Side-chain swaps in a minibinder against a Staphylococcus aureus GA module-containing protein

The surface this binder covers, on a GA module-containing protein from Staphylococcus aureus, is built mostly from helices. Small nonpolar side chains and threonines lie among histidines and charged residues, and a loop adds a leucine and a proline. All the structures and outcomes described here are computed predictions, and none comes from an experiment.

Target sequence: GSKFINEDKPQKDAYQAAVQQAKDLINNTGNPTLDKSQVEQLTQEVKTAKDNLHGDQKLARHQQQAVTTVNALPNLNLAHQQALTDAIKAAPTRTQLAPHVHTATELDHALVTLKNSVDHVNVDIVEPT

Starting binder, 65 residues: NKKEKILEAFYKEEDKIHKDLYDKAKAKGLSPDNIDDKDPDDYFDSVLKAAKKYKKKIDEEEKKQ

The binder meets this surface with two helices. On the first, E4, E8, Y11, E14 and H18 follow the target from N116 back to H102, while L7 and F10 touch the target loop at P74 and L73. On the second, Y43 and F44 lie near target A98, D41 and D45 pair with target R61, and L48 and K55 reach target T68 and A72. Each variant is compared with the reference, meaning the best design so far, which at first is the starting binder.

Variant 1. Computationally, the binder carrying Y43→R binds far less favorably than the reference. In the second helix, the tyrosine rests against target A98 and V101, and with arginine the binder can no longer be placed reliably. A flexible, charged side chain is probably a poor cover for these nonpolar residues. Y43 stays.

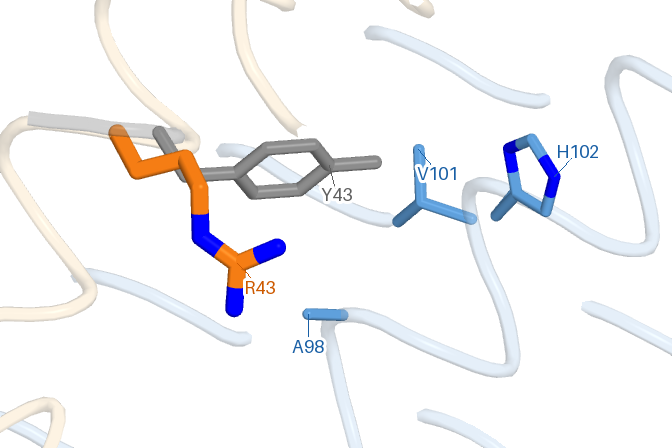
Y43→R laid onto the earlier pose, with the old side chain in gray, the new one in orange, and target A98, V101 and H102 in blue. Here and below, any dashes link polar atoms that lie close in one sampled model; the text goes by what most predictions agree on, which may be fewer bonds.

Variant 2. When introduced into this binder, Y11→P is predicted to impair binding severely. This first-helix tyrosine lies against target T105, D108, H109 and V112 and hydrogen-bonds to D108, whereas the variant has no dependable bound structure. Proline removes the ring and its hydroxyl and also tends to break helices, so lost contacts and a disturbed backbone could both contribute. The swap is dropped.

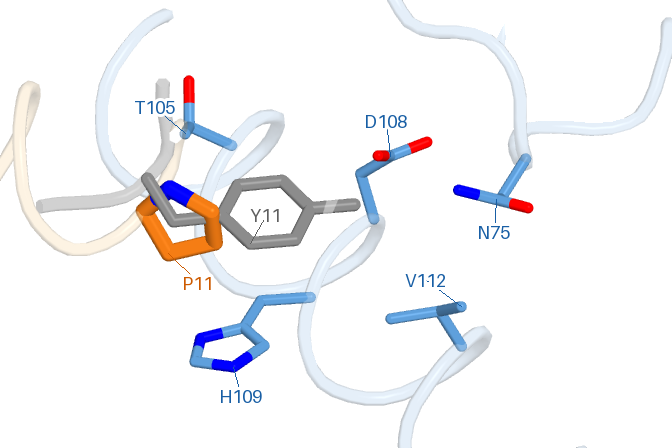
Y11→P laid onto the earlier pose, beside target N75, T105, D108, H109 and V112.

Variant 3. With Y43→E, predicted binding comes out far weaker than for the reference. Once more the ring covering target A98 and V101 is gone, and the binder's placement becomes uncertain. Since both charges fare badly here, the likelier cause is the loss of a broad, largely nonpolar side chain. The tyrosine is kept.

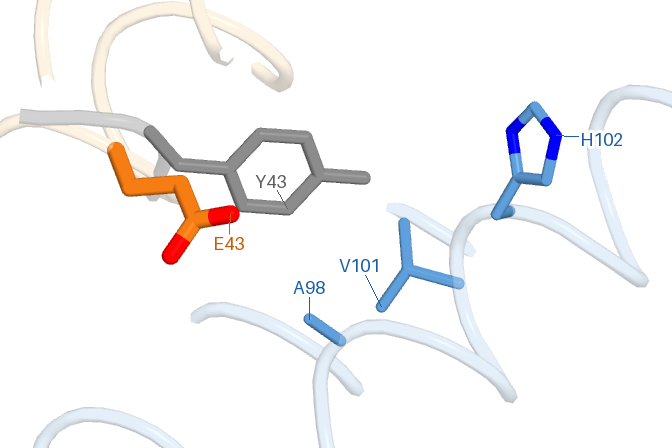
Y43→E with target A98, V101 and H102.

Variant 4. Computationally, the binder carrying K55→L binds much less favorably than the reference. The lysine, late in the second helix, touches target A72, and the leucine variant yields no trustworthy complex. Leucine would seem a reasonable neighbor for alanine, so that contact does not explain so large a loss. K55 remains.

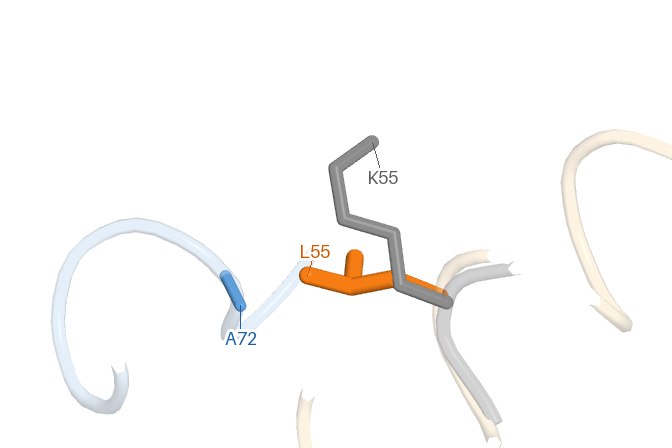
K55→L laid onto the earlier pose, next to target A72.

Variant 5. When introduced into this binder, E14→S has essentially no predicted effect on binding. The first-helix glutamate hydrogen-bonds to target H102 and lies against it and T105, while serine only grazes T105. The binder also shifts: its F44 gains target A66 and V101 and its V47 gains T69, while its I35 leaves T95 and its D41 loses a salt bridge to R94. Binder D15 moves away from the like-charged target E106. These gains and losses may cancel, and the reference stands.

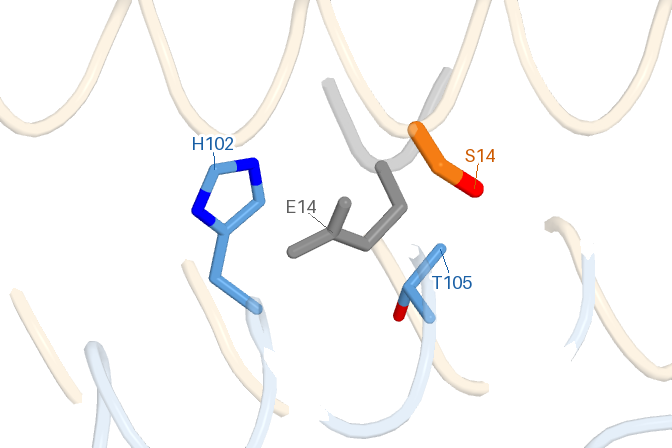
E14→S with target H102 and T105.

Variant 6. With K55→T, modelled binding comes out far weaker than for the reference. Where lysine reaches target A72, threonine leaves the binder without a reliable docking position. Both replacements tried here are shorter and uncharged, so lysine's reach or charge may matter, perhaps within the binder itself, but the contacts cannot settle this. The swap is discarded.

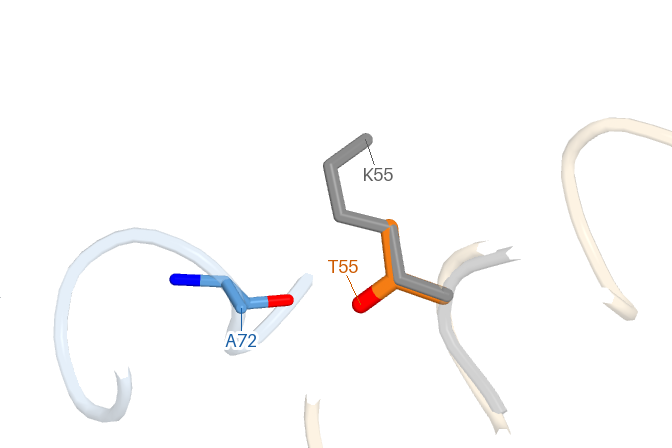
K55→T laid onto the earlier pose, next to target A72.

Variant 7. Computationally, the binder carrying D39→R binds comparably to the reference. Neither side chain at this second-helix position keeps a steady contact with the target, which probably explains why even a charge reversal is tolerated. With no gain, D39 is retained.

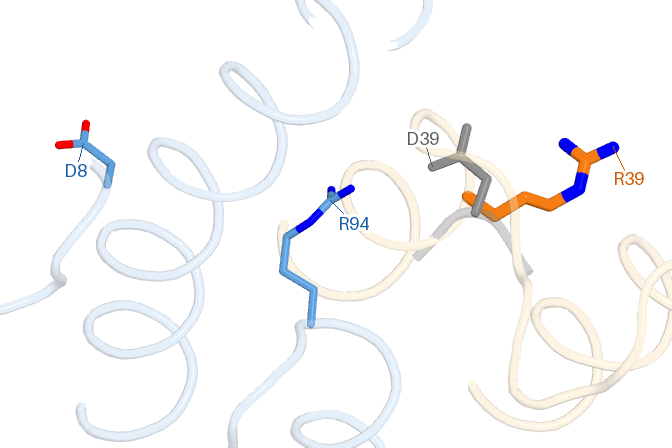
D39→R with target D8 and R94.

Variant 8. When introduced into this binder, H18→F is predicted to improve binding. The first-helix histidine touches only target H102, whereas phenylalanine keeps that contact and extends over A98 and P99. Its nonpolar ring plausibly suits alanine and proline, whose side chains offer no hydrogen-bonding partners. The gain comes even though binder D41 loses its salt bridge to target R94. This variant becomes the reference.

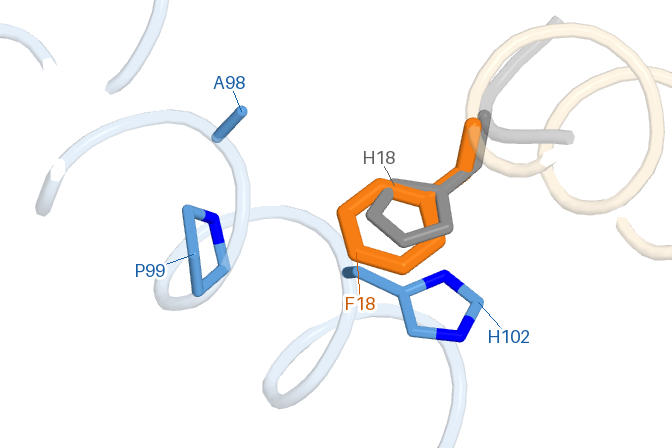
H18→F with target A98, P99 and H102.

Variant 9. With N34→D, predicted binding comes out stronger than for the reference. The position is in the binder's connecting loop, and neither residue holds a steady contact with the target, so contacts do not account for the gain. The added negative charge might alter the loop's shape or attract basic target residues from a distance. D34 is carried forward alongside F18.

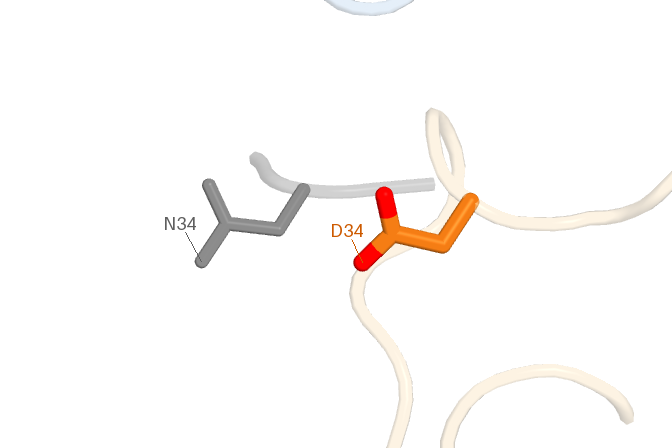
N34→D with the old binder laid onto the new pose and no target residue close enough to draw.

Variant 10. Computationally, the binder carrying L48→N binds about as well as the reference. Leucine in the second helix sits against target Q65 and T68, and asparagine instead hydrogen-bonds to T69. Binder D45 also loses its salt bridge to target R61. This part of the target is polar, so the new hydrogen bond may make up for what is lost. L48 stays.

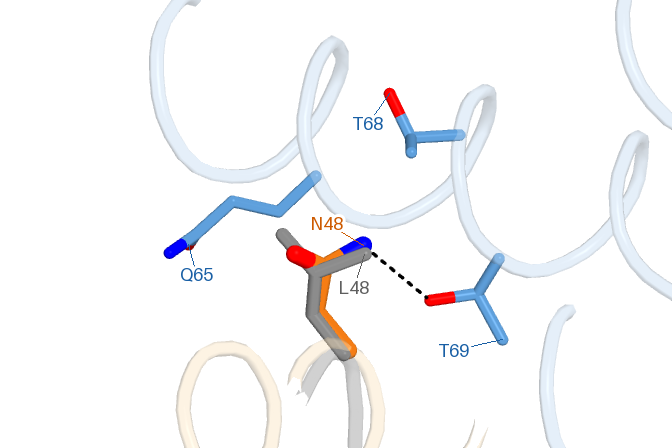
L48→N with target Q65, T68 and T69.

Variant 11. When introduced into this binder, D33→E leaves predicted binding about the same. In the current reference, this loop aspartate nestles against target R94 and T95, with hydrogen bonds from its own backbone to R94 and from its side chain to the backbone of T95. The longer glutamate merely touches T95. Those bonds apparently add little net benefit, perhaps because water competes for them. The reference is unchanged.

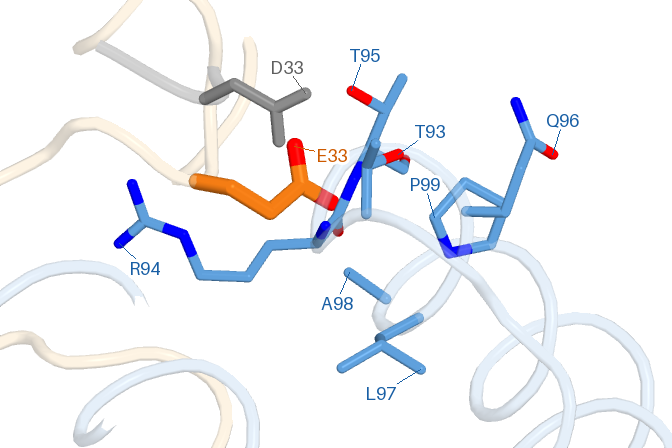
D33→E with the target stretch from T93 to P99, including R94 and T95.

Variant 12. With F10→L, computed binding comes out far weaker than for the reference. The first-helix phenylalanine leans on L73 in the target loop, and with leucine no convincing bound arrangement emerges. Both side chains are hydrophobic, which suggests that the ring's size or flat shape matters as well. F10 is kept.

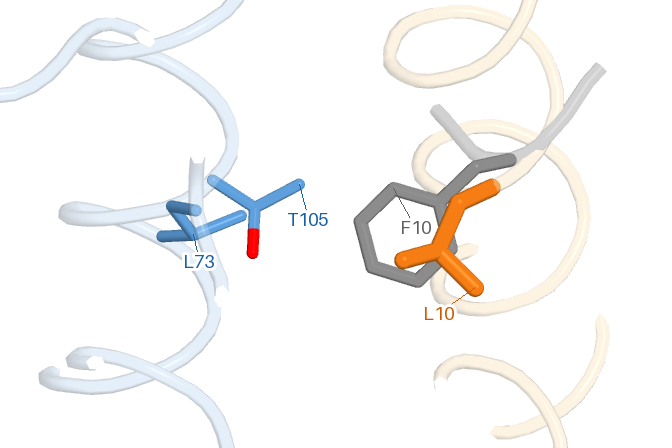
F10→L laid onto the earlier pose, beside target L73 and T105.

Variant 13. Computationally, the binder carrying E8→Y binds comparably to the reference. The first-helix glutamate touches and hydrogen-bonds to target H109. Tyrosine lies along H109 and V112 and hydrogen-bonds to T113 and N116 instead. The wider footprint brings no clear benefit, possibly because it replaces an already useful bond to the histidine. E8 remains.

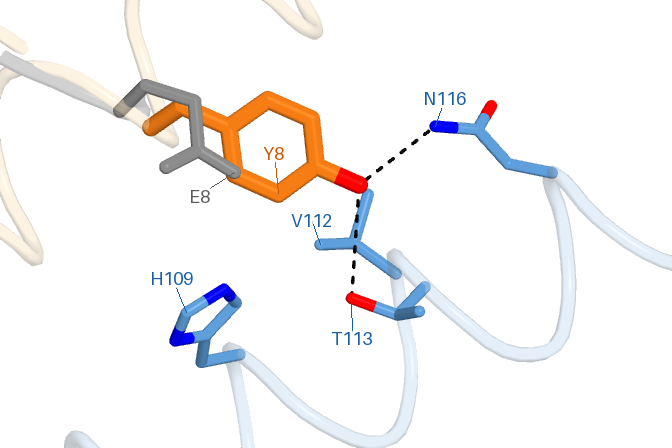
E8→Y with target H109, V112, T113 and N116.

Variant 14. When introduced into this binder, L48→M is predicted to impair binding. Methionine keeps leucine's contact with target Q65 but loses T68. Asparagine also gives up T68, yet gains a bond to T69, while methionine gains nothing in exchange. The position may therefore need to engage one of these threonines. The swap is dropped.

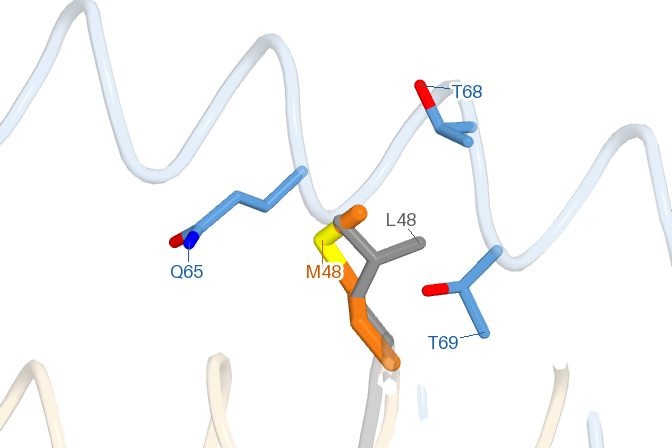
L48→M with target Q65, T68 and T69.

Variant 15. With P40→F, predicted binding comes out far stronger than for the reference. The proline, early in the second helix, touches target R94 in the starting design but has no steady contact in the current reference. Phenylalanine reaches target H62 and R94, whose flat side-chain groups are good partners for an aromatic ring. Nearby, binder D34 now touches target K9, and binder D37 hydrogen-bonds to target H62 and, through backbone, to D8.

Elsewhere, binder Y43 loses target V101, binder F44 loses A98, and binder D15 moves clear of the like-charged target E106. The benefit may come from both the ring and the adjustments that follow removal of the proline. F40 joins F18 and D34 in the reference.

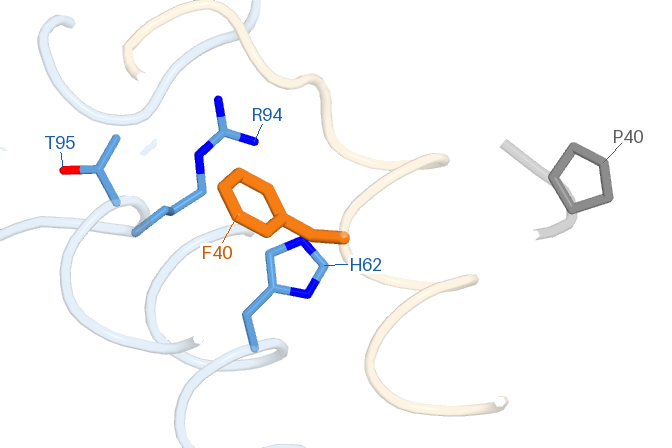
P40→F with the old binder laid onto the new pose, beside target H62, R94 and T95.

Variant 16. Computationally, the binder carrying L21→I binds on a par with the reference. The first-helix leucine only brushes target A98, and isoleucine makes no lasting contact. Binder D41 also loses its hydrogen bond to target H62, at no evident cost. The position seems peripheral to the interface, and L21 stays.

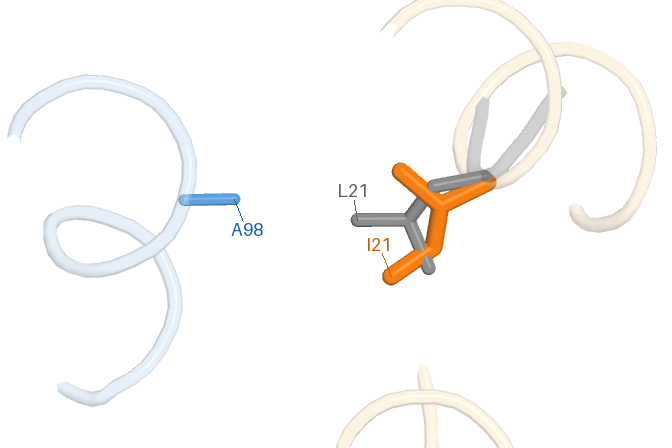
L21→I with target A98.

Variant 17. When introduced into this binder, F18→E is predicted to weaken binding. Glutamate touches and hydrogen-bonds to target H102 but gives up A98 and P99. Along the same helix, binder L7 loses target P74, F10 loses T105, and E14 loses its own hydrogen bond to H102. In the loop, binder D34 gains a salt bridge to target K12 and I35 a backbone hydrogen bond to R94, apparently without making up the difference. As the earlier comparison with histidine suggests, this site seems to prefer a nonpolar ring. F18 is retained.

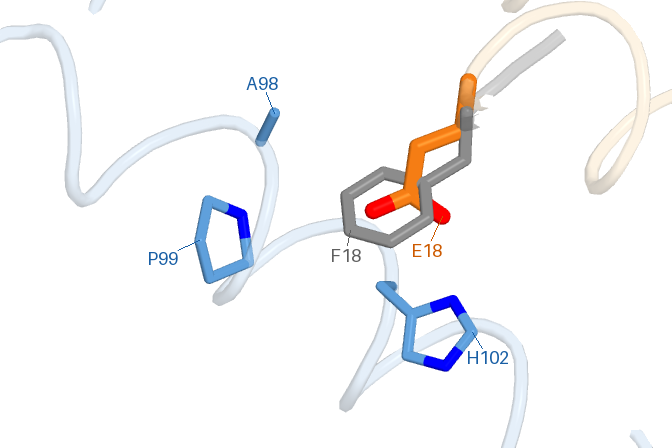
F18→E with target A98, P99 and H102.

The best design overall is variant 15, which carries H18→F, N34→D and P40→F. It is predicted to bind far better than the starting binder, and its interface is modelled with confidence.

Final sequence: NKKEKILEAFYKEEDKIFKDLYDKAKAKGLSPDDIDDKDFDDYFDSVLKAAKKYKKKIDEEEKKQ

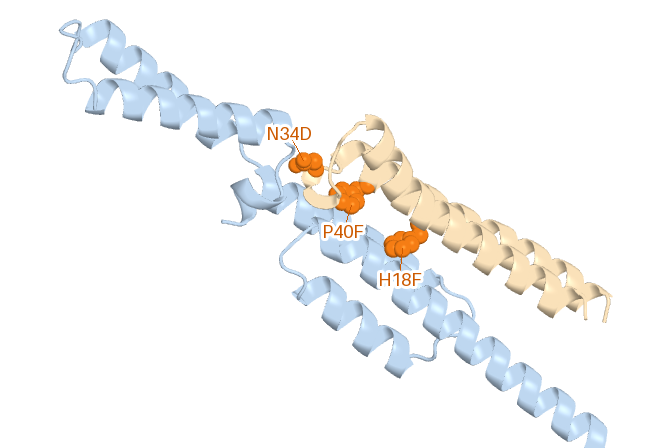
The whole final complex, with the target in pale blue, the binder in pale orange, and the side chains that differ from the start as orange spheres.

Against this target, the predictions favor aromatic side chains on both binder helices. On the first, these are F10 against target L73 and T105, Y11 along T105, D108 and H109 with hydrogen bonds to N75 and D108, and F18 over A98, P99 and H102. On the second, they are F40 against target H62 and R94, and Y43 on A98. The case for Y11 rests partly on its contacts, since proline is the only replacement tried.

The predictions also favor aspartate at binder position 34 and lysine at 55, for reasons the contacts leave open, and leucine or asparagine at 48, facing the target's threonines. Binder D37 and D41 pair with target R61, and binder F44 covers H62, Q65 and A66, though no swap tests these residues. Binder positions 8, 14, 21, 33 and 39 accept the swaps tried without a clear gain. The changes to avoid, on these predictions, are charged residues in place of the rings at 18 and 43, leucine at 10, proline at 11, methionine at 48, and shorter, uncharged side chains at 55.